The binder, an antibody Fv, covered a patch of the TRASH domain-containing protein from the Parcubacteria group: a loop running into a strand, and beside it a short helix rich in charged side chains. CDR-H3 lay along the strand and reached the helix, while the light chain met the helix and neighbouring loops. All structures and outcomes here are a model's predictions, plausible but untested by experiment.

Target sequence: MENKSKIKSLVKKLIKFGFSVKLKTSGQKDPVCGMQATDAITYTYKSQAYFFCSDHCREQFEKEPERYIPK

Starting design: VH: EVQLVESGGGLVQPGGSLRLSCAASGFTFSNYGMNWVRQAPGKGLEWVGQIQTELNSYTTHYAESVKGRFTISRDDSKNSLYLQMNSLKTEDTAVYYCARGYQGSRISIRYWGQGTTVTVSS VL: DIVMTQTPLSLSVTPGQPASISCKSSQSLVHSHGINLLNWVLQKPGQSPQRLIYEAPFRSSGVPDRFSGSGSGTDFTLKISRVEAEDVGVYYCMQNYNLVTFGQGTKLEIK

This is the structural model for those sequences.
Amino acid sequence: MENKSKIKSLVKKLIKFGFSVKLKTSGQKDPVCGMQATDAITYTYKSQAYFFCSDHCREQFEKEPERYIPK
Amino acid sequence: EVQLVESGGGLVQPGGSLRLSCAASGFTFSNYGMNWVRQAPGKGLEWVGQIQTELNSYTTHYAESVKGRFTISRDDSKNSLYLQMNSLKTEDTAVYYCARGYQGSRISIRYWGQGTTVTVSS
Amino acid sequence: DIVMTQTPLSLSVTPGQPASISCKSSQSLVHSHGINLLNWVLQKPGQSPQRLIYEAPFRSSGVPDRFSGSGSGTDFTLKISRVEAEDVGVYYCMQNYNLVTFGQGTKLEIK
């Protein structure tokens, strides 16, 4: 295991890109279908990262992002 | 609109080297994994490899047929994807396509470029 | 490597008639949540390839609804309900479950 300095650097990098903690939790829900999302399927809209369970849900979000974002 | 324009193809002798480029526009290039796919004359499509984004440490993957000879790289500041081909063989003769997938680490192919032709011949 | 096998390799169809193309994978393509990582790509004469279908049944934007994908696991089918002249080309199935591999292609012609 590398030292705490490397872990701190990784966390800082993740925070710099924003929402890195949410990326890791996999507790994020797909905004289209409501199912558990994966960090392997993502889309950035208005500087927010969103995560999906499938490419289909991601494409639906891409077409109409505001439809799936609570107002 | 997503646009992918390949260049750098040409005639090269066996054992030679060639570098292909792909210029991207119409999307935030740095957010997307990028692929190379080739098609030998009269033959089907063959995936060559893929490069991930900076978020995924620019990880690369290659088809077994090109491992150790081809290198995929990208320059996000120039919206450009590259394929360095070394130790070329006649069976590397093909049209080479640049292809974009989705954001994220899953390898995927959604959009294709116009292709550039590489001919490896004595 | 996941081997993708298409049948038939060539198909001649009278305009207005249906066409069906089979694709079989050497391994299951089912990923999390039951999603099949199977795609269909069309290359029209003299053109670059274009994606038609993704994740087994879903049509890409702009693809007419006469194209439909089905199947799960290792067995997949692309159907064209009424073939038109513009459908001529080579159809490839493509998996992205583990890296990427294509089927051999099915050449569709009008007779």
């Amino acid at each position: 295991m590398e030292n705490k300095s490397k872990i701190k650097s990784l966390v800082k990098k993740l925070i710099k890109f924003g929402f890195s903690v949410k990326l890791k939790t996999s507790g994020q829900k797909d905004p289209v279908c409501g199912m558990q999302a994966t960090d392997a399927i993502t889309y950035t809209y208005k500087s927010q990262a969103y995560f999906f369970c499938s490419d289909h849900c991601r494409e639906q979000f891409e077409k109409e992002p505001e439809r799936y974002i609570p107002k | 609109e997503v646009q992918l324009v390949e260049s750098g193809g040409g005639l090269v002798q066996p054992g030679g080297s060639l570098r292909l480029s792909c210029a991207a526009s119409g999307f935030t290039f740095s957010n997307y994994g990028m692929n190379w796919v080739r098609q030998a004359p009269g033959k089907g499509l063959e995936w060559v490899g893929q490069i991930q984004t900076e978020l995924n440490s620019y990880t690369t993957h290659y088809a077994e047929s090109v491992k150790g000879r081809f290198t995929i790289s990208r320059d996000d500041s120039k919206n450009s994807l590259y394929l360095q081909m070394n130790s070329l063989k006649t069976e590397d003769t093909a049209v080479y396509y640049c292809a974009r997938g989705y954001q994220g680490s899953r390898i995927s192919i959604r959009y294709w470029g116009q292709g550039t032709t590489v001919t490896v011949s004595s | 490597d996941i081997v993708m096998t298409q049948t038939p390799l060539s198909l001649s169809v009278t305009p207005g008639q249906p066409a069906s193309i089979s694709c079989k994978s050497s391994q299951s393509l089912v990923h999390s949540h039951g999603i099949n990582l199977l795609n269909w790509v069309l290359q029209k004469p003299g053109q670059s390839p274009q994606r038609l279908i993704y994740e087994a049944p879903f049509r890409s934007s702009g693809v007419p609804d006469r194209f439909s994908g089905s199947g799960s696991g290792t067995d997949f089918t692309l159907k064209i309900s009424r073939v038109e002249a513009e459908d001529v080309g080579v159809y490839y199935c493509m998996q992205n479950y583990n890296l990427v591999t294509f089927g051999q292609g099915t050449k569709l012609e009008i007779k």

Binder residues carry H: for heavy chain or L: for light chain, and target residues have no prefix. Numbering is sequential along each chain, not by an antibody scheme. Each step was compared with the parent sequence, the best design up to that point.

## Step 1: L:Phe58

L:p.Phe58Tyr, in CDR-L2, scored level with the parent sequence and was not kept. Either ring rested against His56 in the target helix, and the added hydroxyl found no partner on the target.

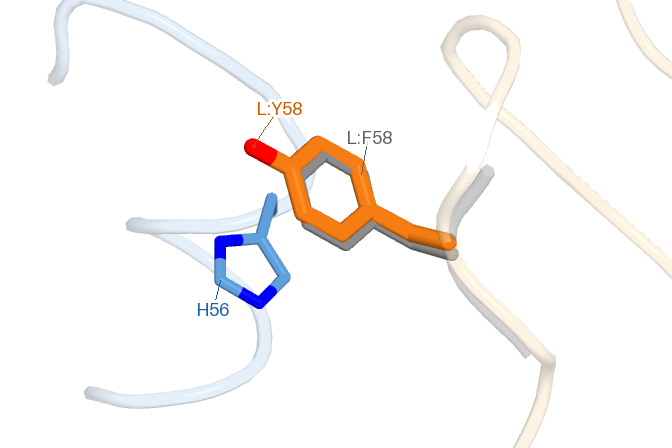
L:p.Phe58Tyr beside His56, with the old side chain gray, the new one orange and target residues blue, as in all close-ups. The close-ups each come from a single predicted structure, whose polar contacts are dashed; the text follows the consensus of the predictions, so the two can differ.

## Step 2: L:Tyr54

The framework swap L:p.Tyr54Trp was predicted to impair binding severely. The tyrosine had lain against Asp55, His56 and Glu59, hydrogen bonding to the last two. With tryptophan, the binder could not be placed reliably. The larger indole probably did not fit so close to the helix.

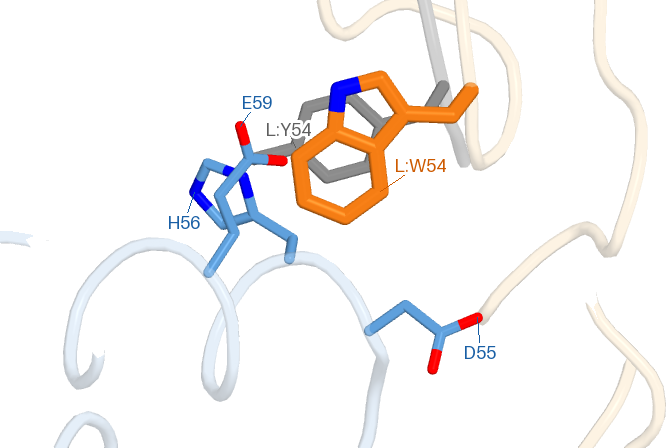
L:p.Tyr54Trp with Asp55, His56 and Glu59.

## Step 3: H:Ser105

H:p.Ser105Arg, in CDR-H3, was predicted to improve binding and was carried forward. Serine had offered only a backbone-to-backbone hydrogen bond with Ala40. Arginine kept it, packed against Asp39 and Ala40, and formed a salt bridge with Asp39. Reaching that carboxylate with a long, positive side chain probably explained the gain, although H:Arg110 stopped packing against Glu59.

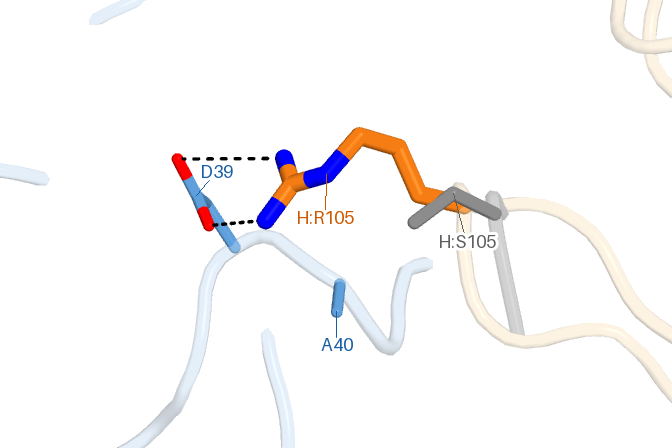
H:p.Ser105Arg with Asp39 and Ala40.

## Step 4: H:Arg105

With H:p.Arg105Ile, the modelled interaction got weaker, so arginine stayed. Isoleucine still touched Ala40, but the Asp39 salt bridge went, as did the backbone bonds to Ala40 from both this residue and H:Arg106. A new salt bridge from H:Arg106 to Asp55 and renewed packing of H:Arg110 against Glu59 apparently could not compensate.

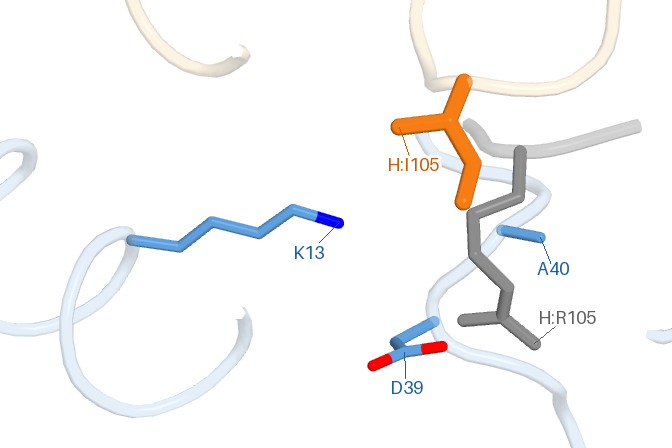
H:p.Arg105Ile with Lys13, Asp39 and Ala40.

## Step 5: L:Phe58

L:p.Phe58Tyr, now tried with H:Arg105 in place, had a neutral predicted effect and was set aside. As before, tyrosine simply reproduced the contact with His56.

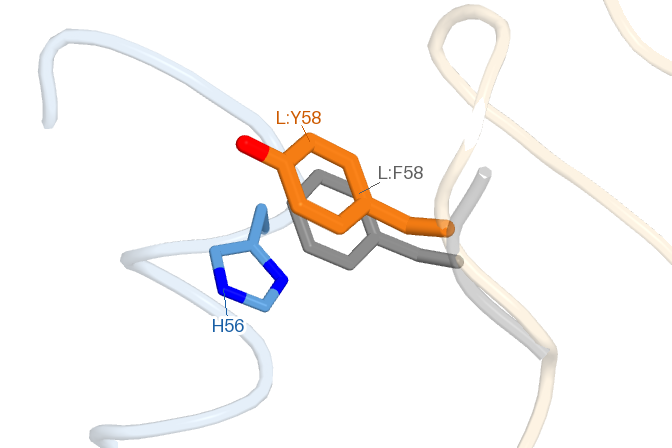
L:p.Phe58Tyr next to His56.

## Step 6: L:Phe58

L:p.Phe58Leu scored below the parent sequence. Leucine still lay against His56, so the contacts did not explain the drop, though its shape may have matched the imidazole less well.

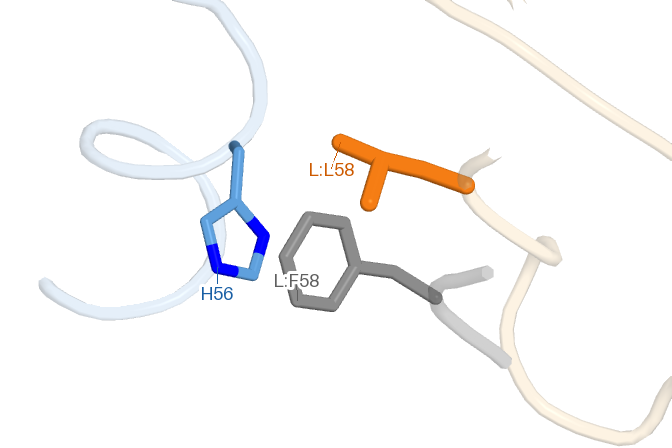
L:p.Phe58Leu next to His56.

## Step 7: H:Tyr102

The predicted effect of H:p.Tyr102Lys, in CDR-H3, was strongly negative. Tyrosine had spanned Asp55, Arg58 and Glu59 and hydrogen bonded to Glu59, whereas the lysine variant gave no trustworthy complex. Lysine might seem suited to those acids, but it may have brought a positive charge too near Arg58 while giving up the ring's packing.

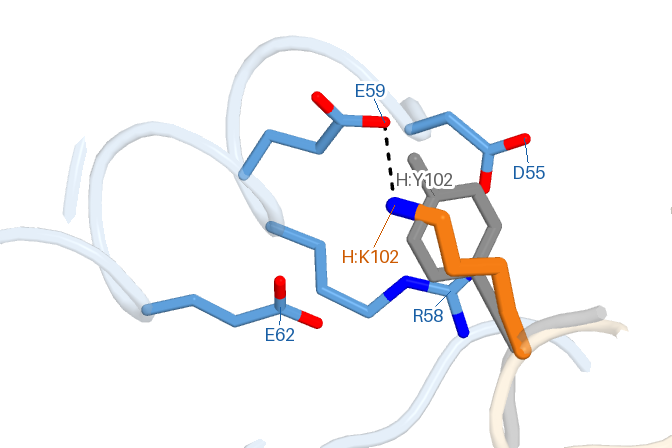
H:p.Tyr102Lys with Asp55, Arg58, Glu59 and Glu62.

## Step 8: H:Arg106

H:p.Arg106Phe, further along CDR-H3, scored far below the parent sequence. Arginine had made a backbone bond with Ala40 and leaned on Ile41. Phenylalanine left the binder's placement uncertain, so there were no new contacts to interpret. Perhaps a rigid ring could not follow the path of the flexible arginine.

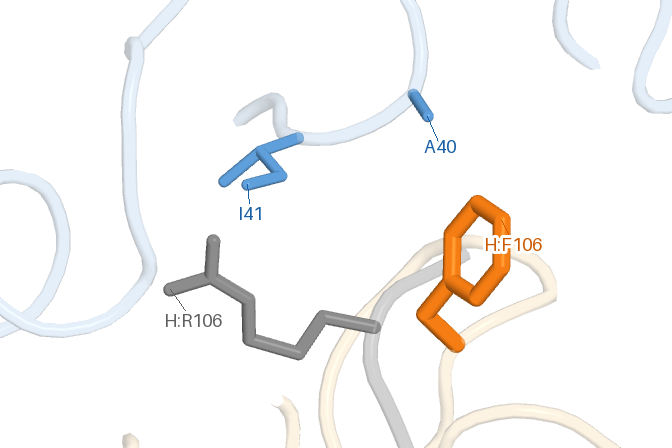
H:p.Arg106Phe with Ala40 and Ile41.

## Step 9: H:Leu55, H:Arg105 and L:His33

H:p.Leu55Ala/H:p.Arg105Thr/L:p.His33Asn was predicted to impair binding. At H:55, in CDR-H2, neither residue touched the target consistently. H:Thr105 retained the backbone bond to Ala40 but lost arginine's packing and its Asp39 salt bridge. In CDR-L1, histidine had contacted Met35, Gln36 and Cys53 and bonded to the Gln36 backbone, while asparagine only bonded to the Cys53 backbone. Either loss could have contributed.

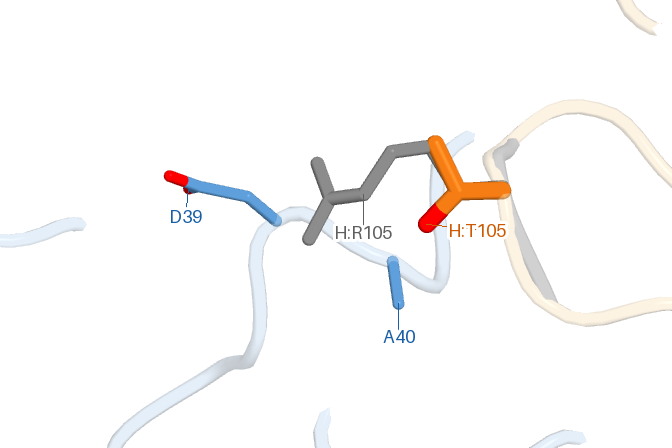
H:p.Arg105Thr with Asp39 and Ala40.

## Step 10: H:Leu55

H:p.Leu55Val left the modelled interaction about as strong as before, and leucine stayed. Valine reached Lys16, where leucine had no consistent partner. Elsewhere, H:Arg110 regained its packing against Glu59 and H:Arg105 lost its packing against Asp39, changes that may have cancelled out.

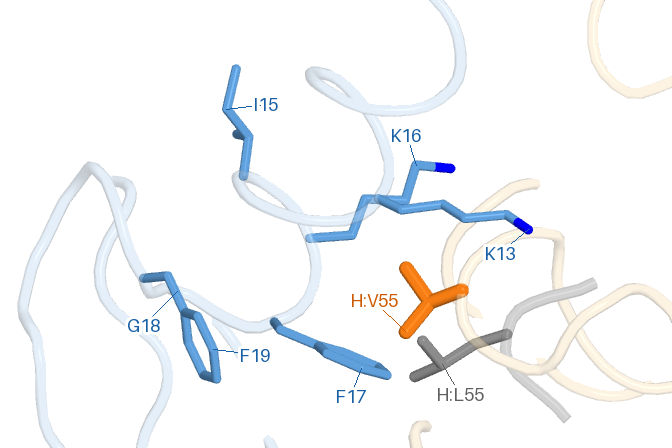
H:p.Leu55Val with nearby target residues, including Lys13, Lys16 and Phe17.

## Step 11: L:Phe58

L:p.Phe58Ile scored about the same as the parent sequence and was not adopted. Isoleucine maintained the His56 contact. Hydrogen bonds appeared from H:Ser57 to Lys13 and from H:Ser108 to Asp55, and H:Arg110 packed against Glu59, while H:Gln103 left Tyr43. A ring thus seemed dispensable here, though why isoleucine was tolerated and leucine was not remained unclear.

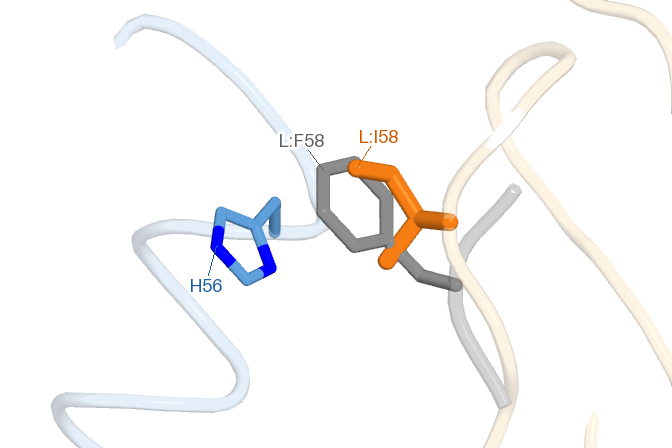
L:p.Phe58Ile next to His56.

## Step 12: H:Tyr102, L:Tyr54 and L:Phe58

With H:p.Tyr102Thr/L:p.Tyr54Gln/L:p.Phe58Tyr, the modelled interaction got stronger, and all three swaps entered the parent sequence. H:Thr102 kept only the contact with Arg58. L:Gln54 no longer packed against His56 or Glu59, but still touched Asp55 and hydrogen bonded to Glu59. L:Tyr58 stayed on His56. Meanwhile, L:His33 left Cys53, and H:Arg110 came near the similarly charged Arg58.

Smaller polar side chains may have let the charged helix settle more comfortably, but this step alone could not assign credit to any one swap.

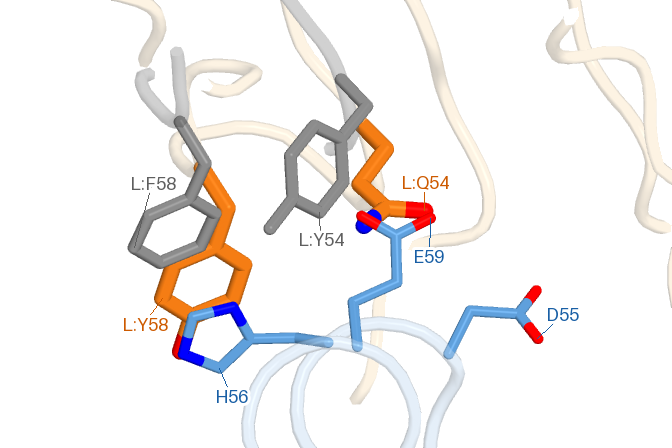
L:p.Tyr54Gln/L:p.Phe58Tyr with Asp55, His56 and Glu59.

## Step 13: H:Glu54, H:Arg106 and H:Arg110

H:p.Glu54Asp/H:p.Arg106Asp/H:p.Arg110Leu had a strongly negative predicted effect. In CDR-H2, the shorter H:Asp54 lost the contact with Phe17. H:Asp106 still touched Ile41, but lost the Ala40 backbone bond and put a negative charge near Asp55. In the same CDR-H3 loop, H:Leu110 merely grazed Arg58 and Glu59, where arginine had formed salt bridges with Glu59 and Glu62.

H:Leu55 also lost contacts it had by then acquired with Lys13 and Leu14, and H:Gln103 lost a hydrogen bond to Thr44. A poorer charge match with the acidic helix was a likely cause, though the swaps were not separated.

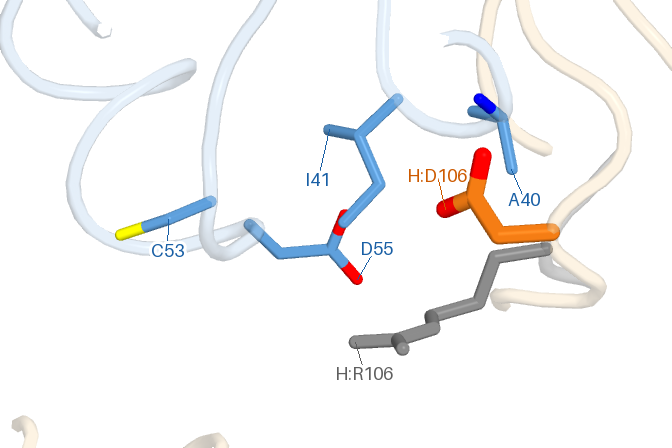
H:p.Arg106Asp with Ala40, Ile41, Cys53 and Asp55.

## Step 14: L:Ile35

L:p.Ile35Val, in CDR-L1, was predicted to leave binding essentially unchanged, and isoleucine remained. Both branched side chains rested on Ser54, suggesting that isoleucine's extra carbon added little.

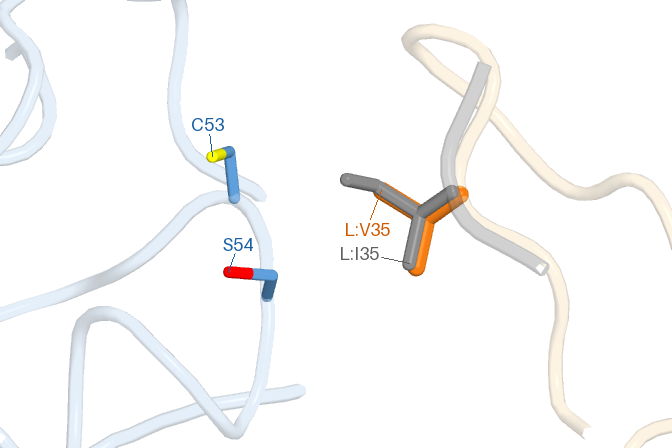
L:p.Ile35Val with Cys53 and Ser54.

## Step 15: H:Gln52

H:p.Gln52Leu, in CDR-H2, scored above the parent sequence and was carried forward. Neither residue made a lasting contact with the target. Elsewhere, H:Arg110 lost both its unfavourable proximity to Arg58 and its salt bridge with Glu62. The contacts gave no clear explanation, although leucine may have acted indirectly on how the loops sat.

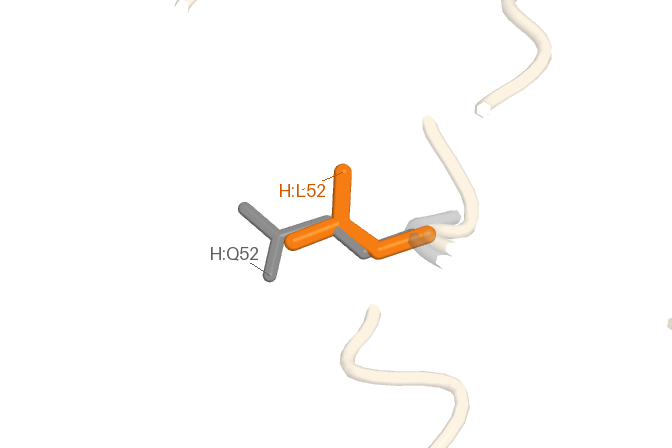
H:p.Gln52Leu, with no target residue close enough to be drawn.

## Step 16: H:Leu55, H:Arg106 and L:Ile35

The modelled interaction got weaker with H:p.Leu55Glu/H:p.Arg106Val/L:p.Ile35Val. H:Leu55 had by now settled against Leu10, Lys13, Leu14 and Phe17, a largely hydrophobic helix face that glutamate did not engage. H:Val106 preserved the Ala40 backbone bond and the Ile41 contact and added packing against Ala40, while L:Val35 stayed on Ser54.

The binder also shifted. H:Thr102 left Arg58, H:Gln103 lost a bond to Thr44, L:Gln54 moved from Asp55 to His56, and H:Ser108 bonded to Asp55. Losing the hydrophobic patch plausibly mattered, but no swap could be singled out.

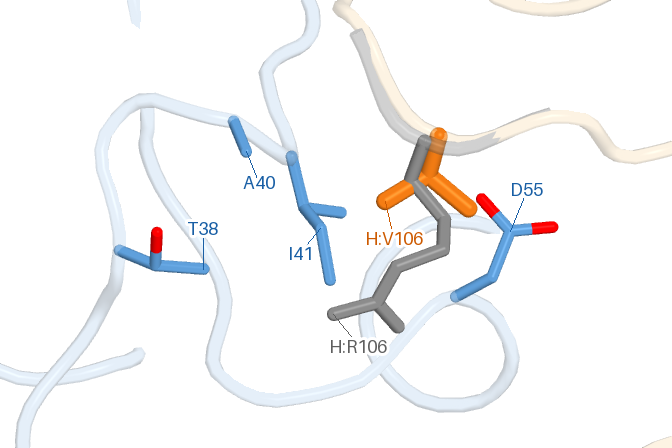
H:p.Arg106Val with Thr38, Ala40, Ile41 and Asp55.

## Step 17: L:Gln54

The reversion L:p.Gln54Tyr was predicted to impair binding, so glutamine stayed. Tyrosine kept the Asp55 contact and Glu59 hydrogen bond and added packing against His56 and Glu59, while L:His33 regained Cys53. More contact was therefore no guarantee of a better design. Together with the tryptophan result, this suggested that the site preferred a slimmer polar residue, and that glutamine had contributed in step 12.

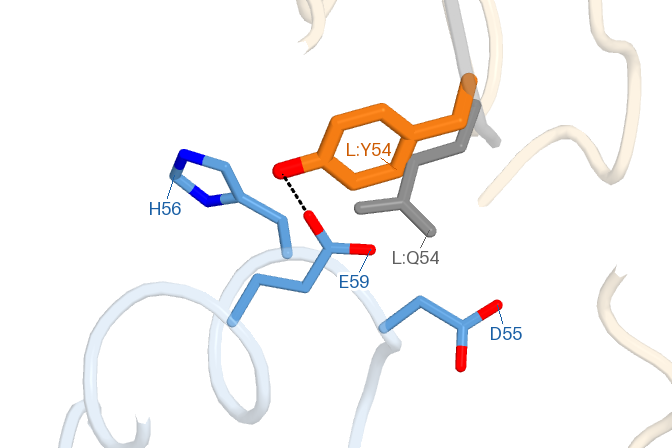
L:p.Gln54Tyr with Asp55, His56 and Glu59.

## Step 18: L:Glu55

L:p.Glu55Lys, in CDR-L2, scored far below the parent sequence. Glutamate had sat against Ser54 and Asp55 and, despite the neighbouring negative charge, hydrogen bonded to the backbone of Asp55 and His56. With lysine, no dependable arrangement emerged. The carboxylate had probably been accepting bonds from exposed amides at the start of the helix, which a lysine side chain cannot do.

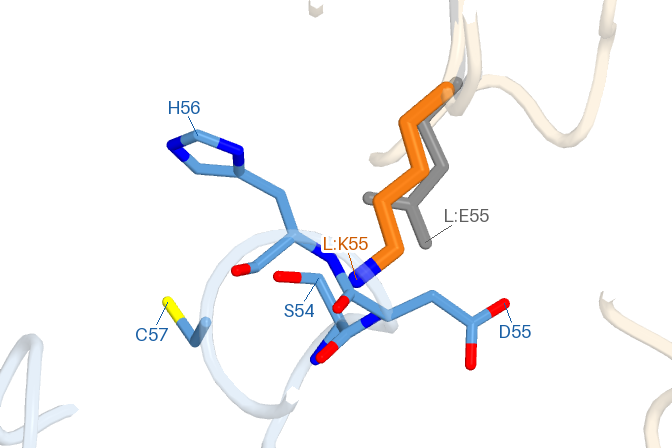
L:p.Glu55Lys laid onto the earlier design's pose, with Ser54, Asp55, His56 and Cys57.

## The final design

The best design came from step 15. It carried H:p.Gln52Leu/H:p.Tyr102Thr/H:p.Ser105Arg/L:p.Tyr54Gln/L:p.Phe58Tyr, scored far above the start, and had a confidently predicted interface.

Final sequence: VH: EVQLVESGGGLVQPGGSLRLSCAASGFTFSNYGMNWVRQAPGKGLEWVGQILTELNSYTTHYAESVKGRFTISRDDSKNSLYLQMNSLKTEDTAVYYCARGTQGRRISIRYWGQGTTVTVSS VL: DIVMTQTPLSLSVTPGQPASISCKSSQSLVHSHGINLLNWVLQKPGQSPQRLIQEAPYRSSGVPDRFSGSGSGTDFTLKISRVEAEDVGVYYCMQNYNLVTFGQGTKLEIK

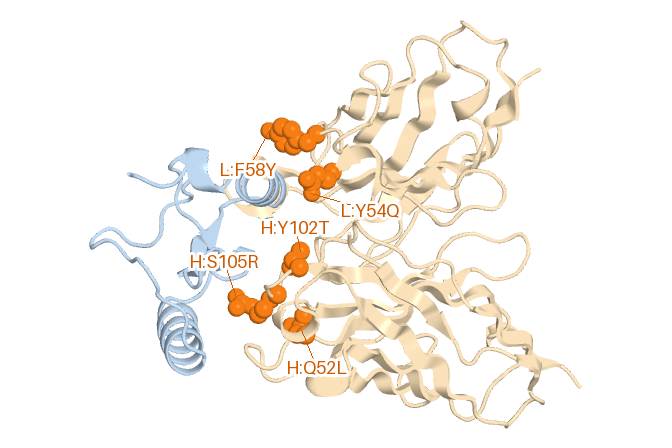
The whole final complex, with the target pale blue, the binder pale orange and side chains that differ from the start as orange spheres.

## What this target wants

Along the loop and strand, the predictions favoured backbone pairing with Ala40 through H:Arg105 and H:Arg106, with the first arginine reaching Asp39 and the second resting on Ile41. H:Gln103 supplied hydrogen bonds to Thr44, and L:His33 covered Met35 and Gln36.

At the charged helix, they favoured salt bridges to Glu59 from H:Arg110 and L:Arg51, a slim hydrogen-bonding residue at L:54, and a carboxylate at L:55 facing the backbone. Threonine was accommodated at H:102, and His56 accepted phenylalanine, tyrosine or isoleucine at L:58. In CDR-H2, leucine was preferred to glutamine at H:52, and H:Leu55 covered the hydrophobic face around Leu14 and Phe17.

The predictions argued against bulky rings at L:54 or H:106, lysine at H:102 or L:55, leucine at L:58, and giving up the Asp39 salt bridge. Positive charge was expected to help where it could reach a particular carboxylate, but a nearby acid alone was not enough to justify it.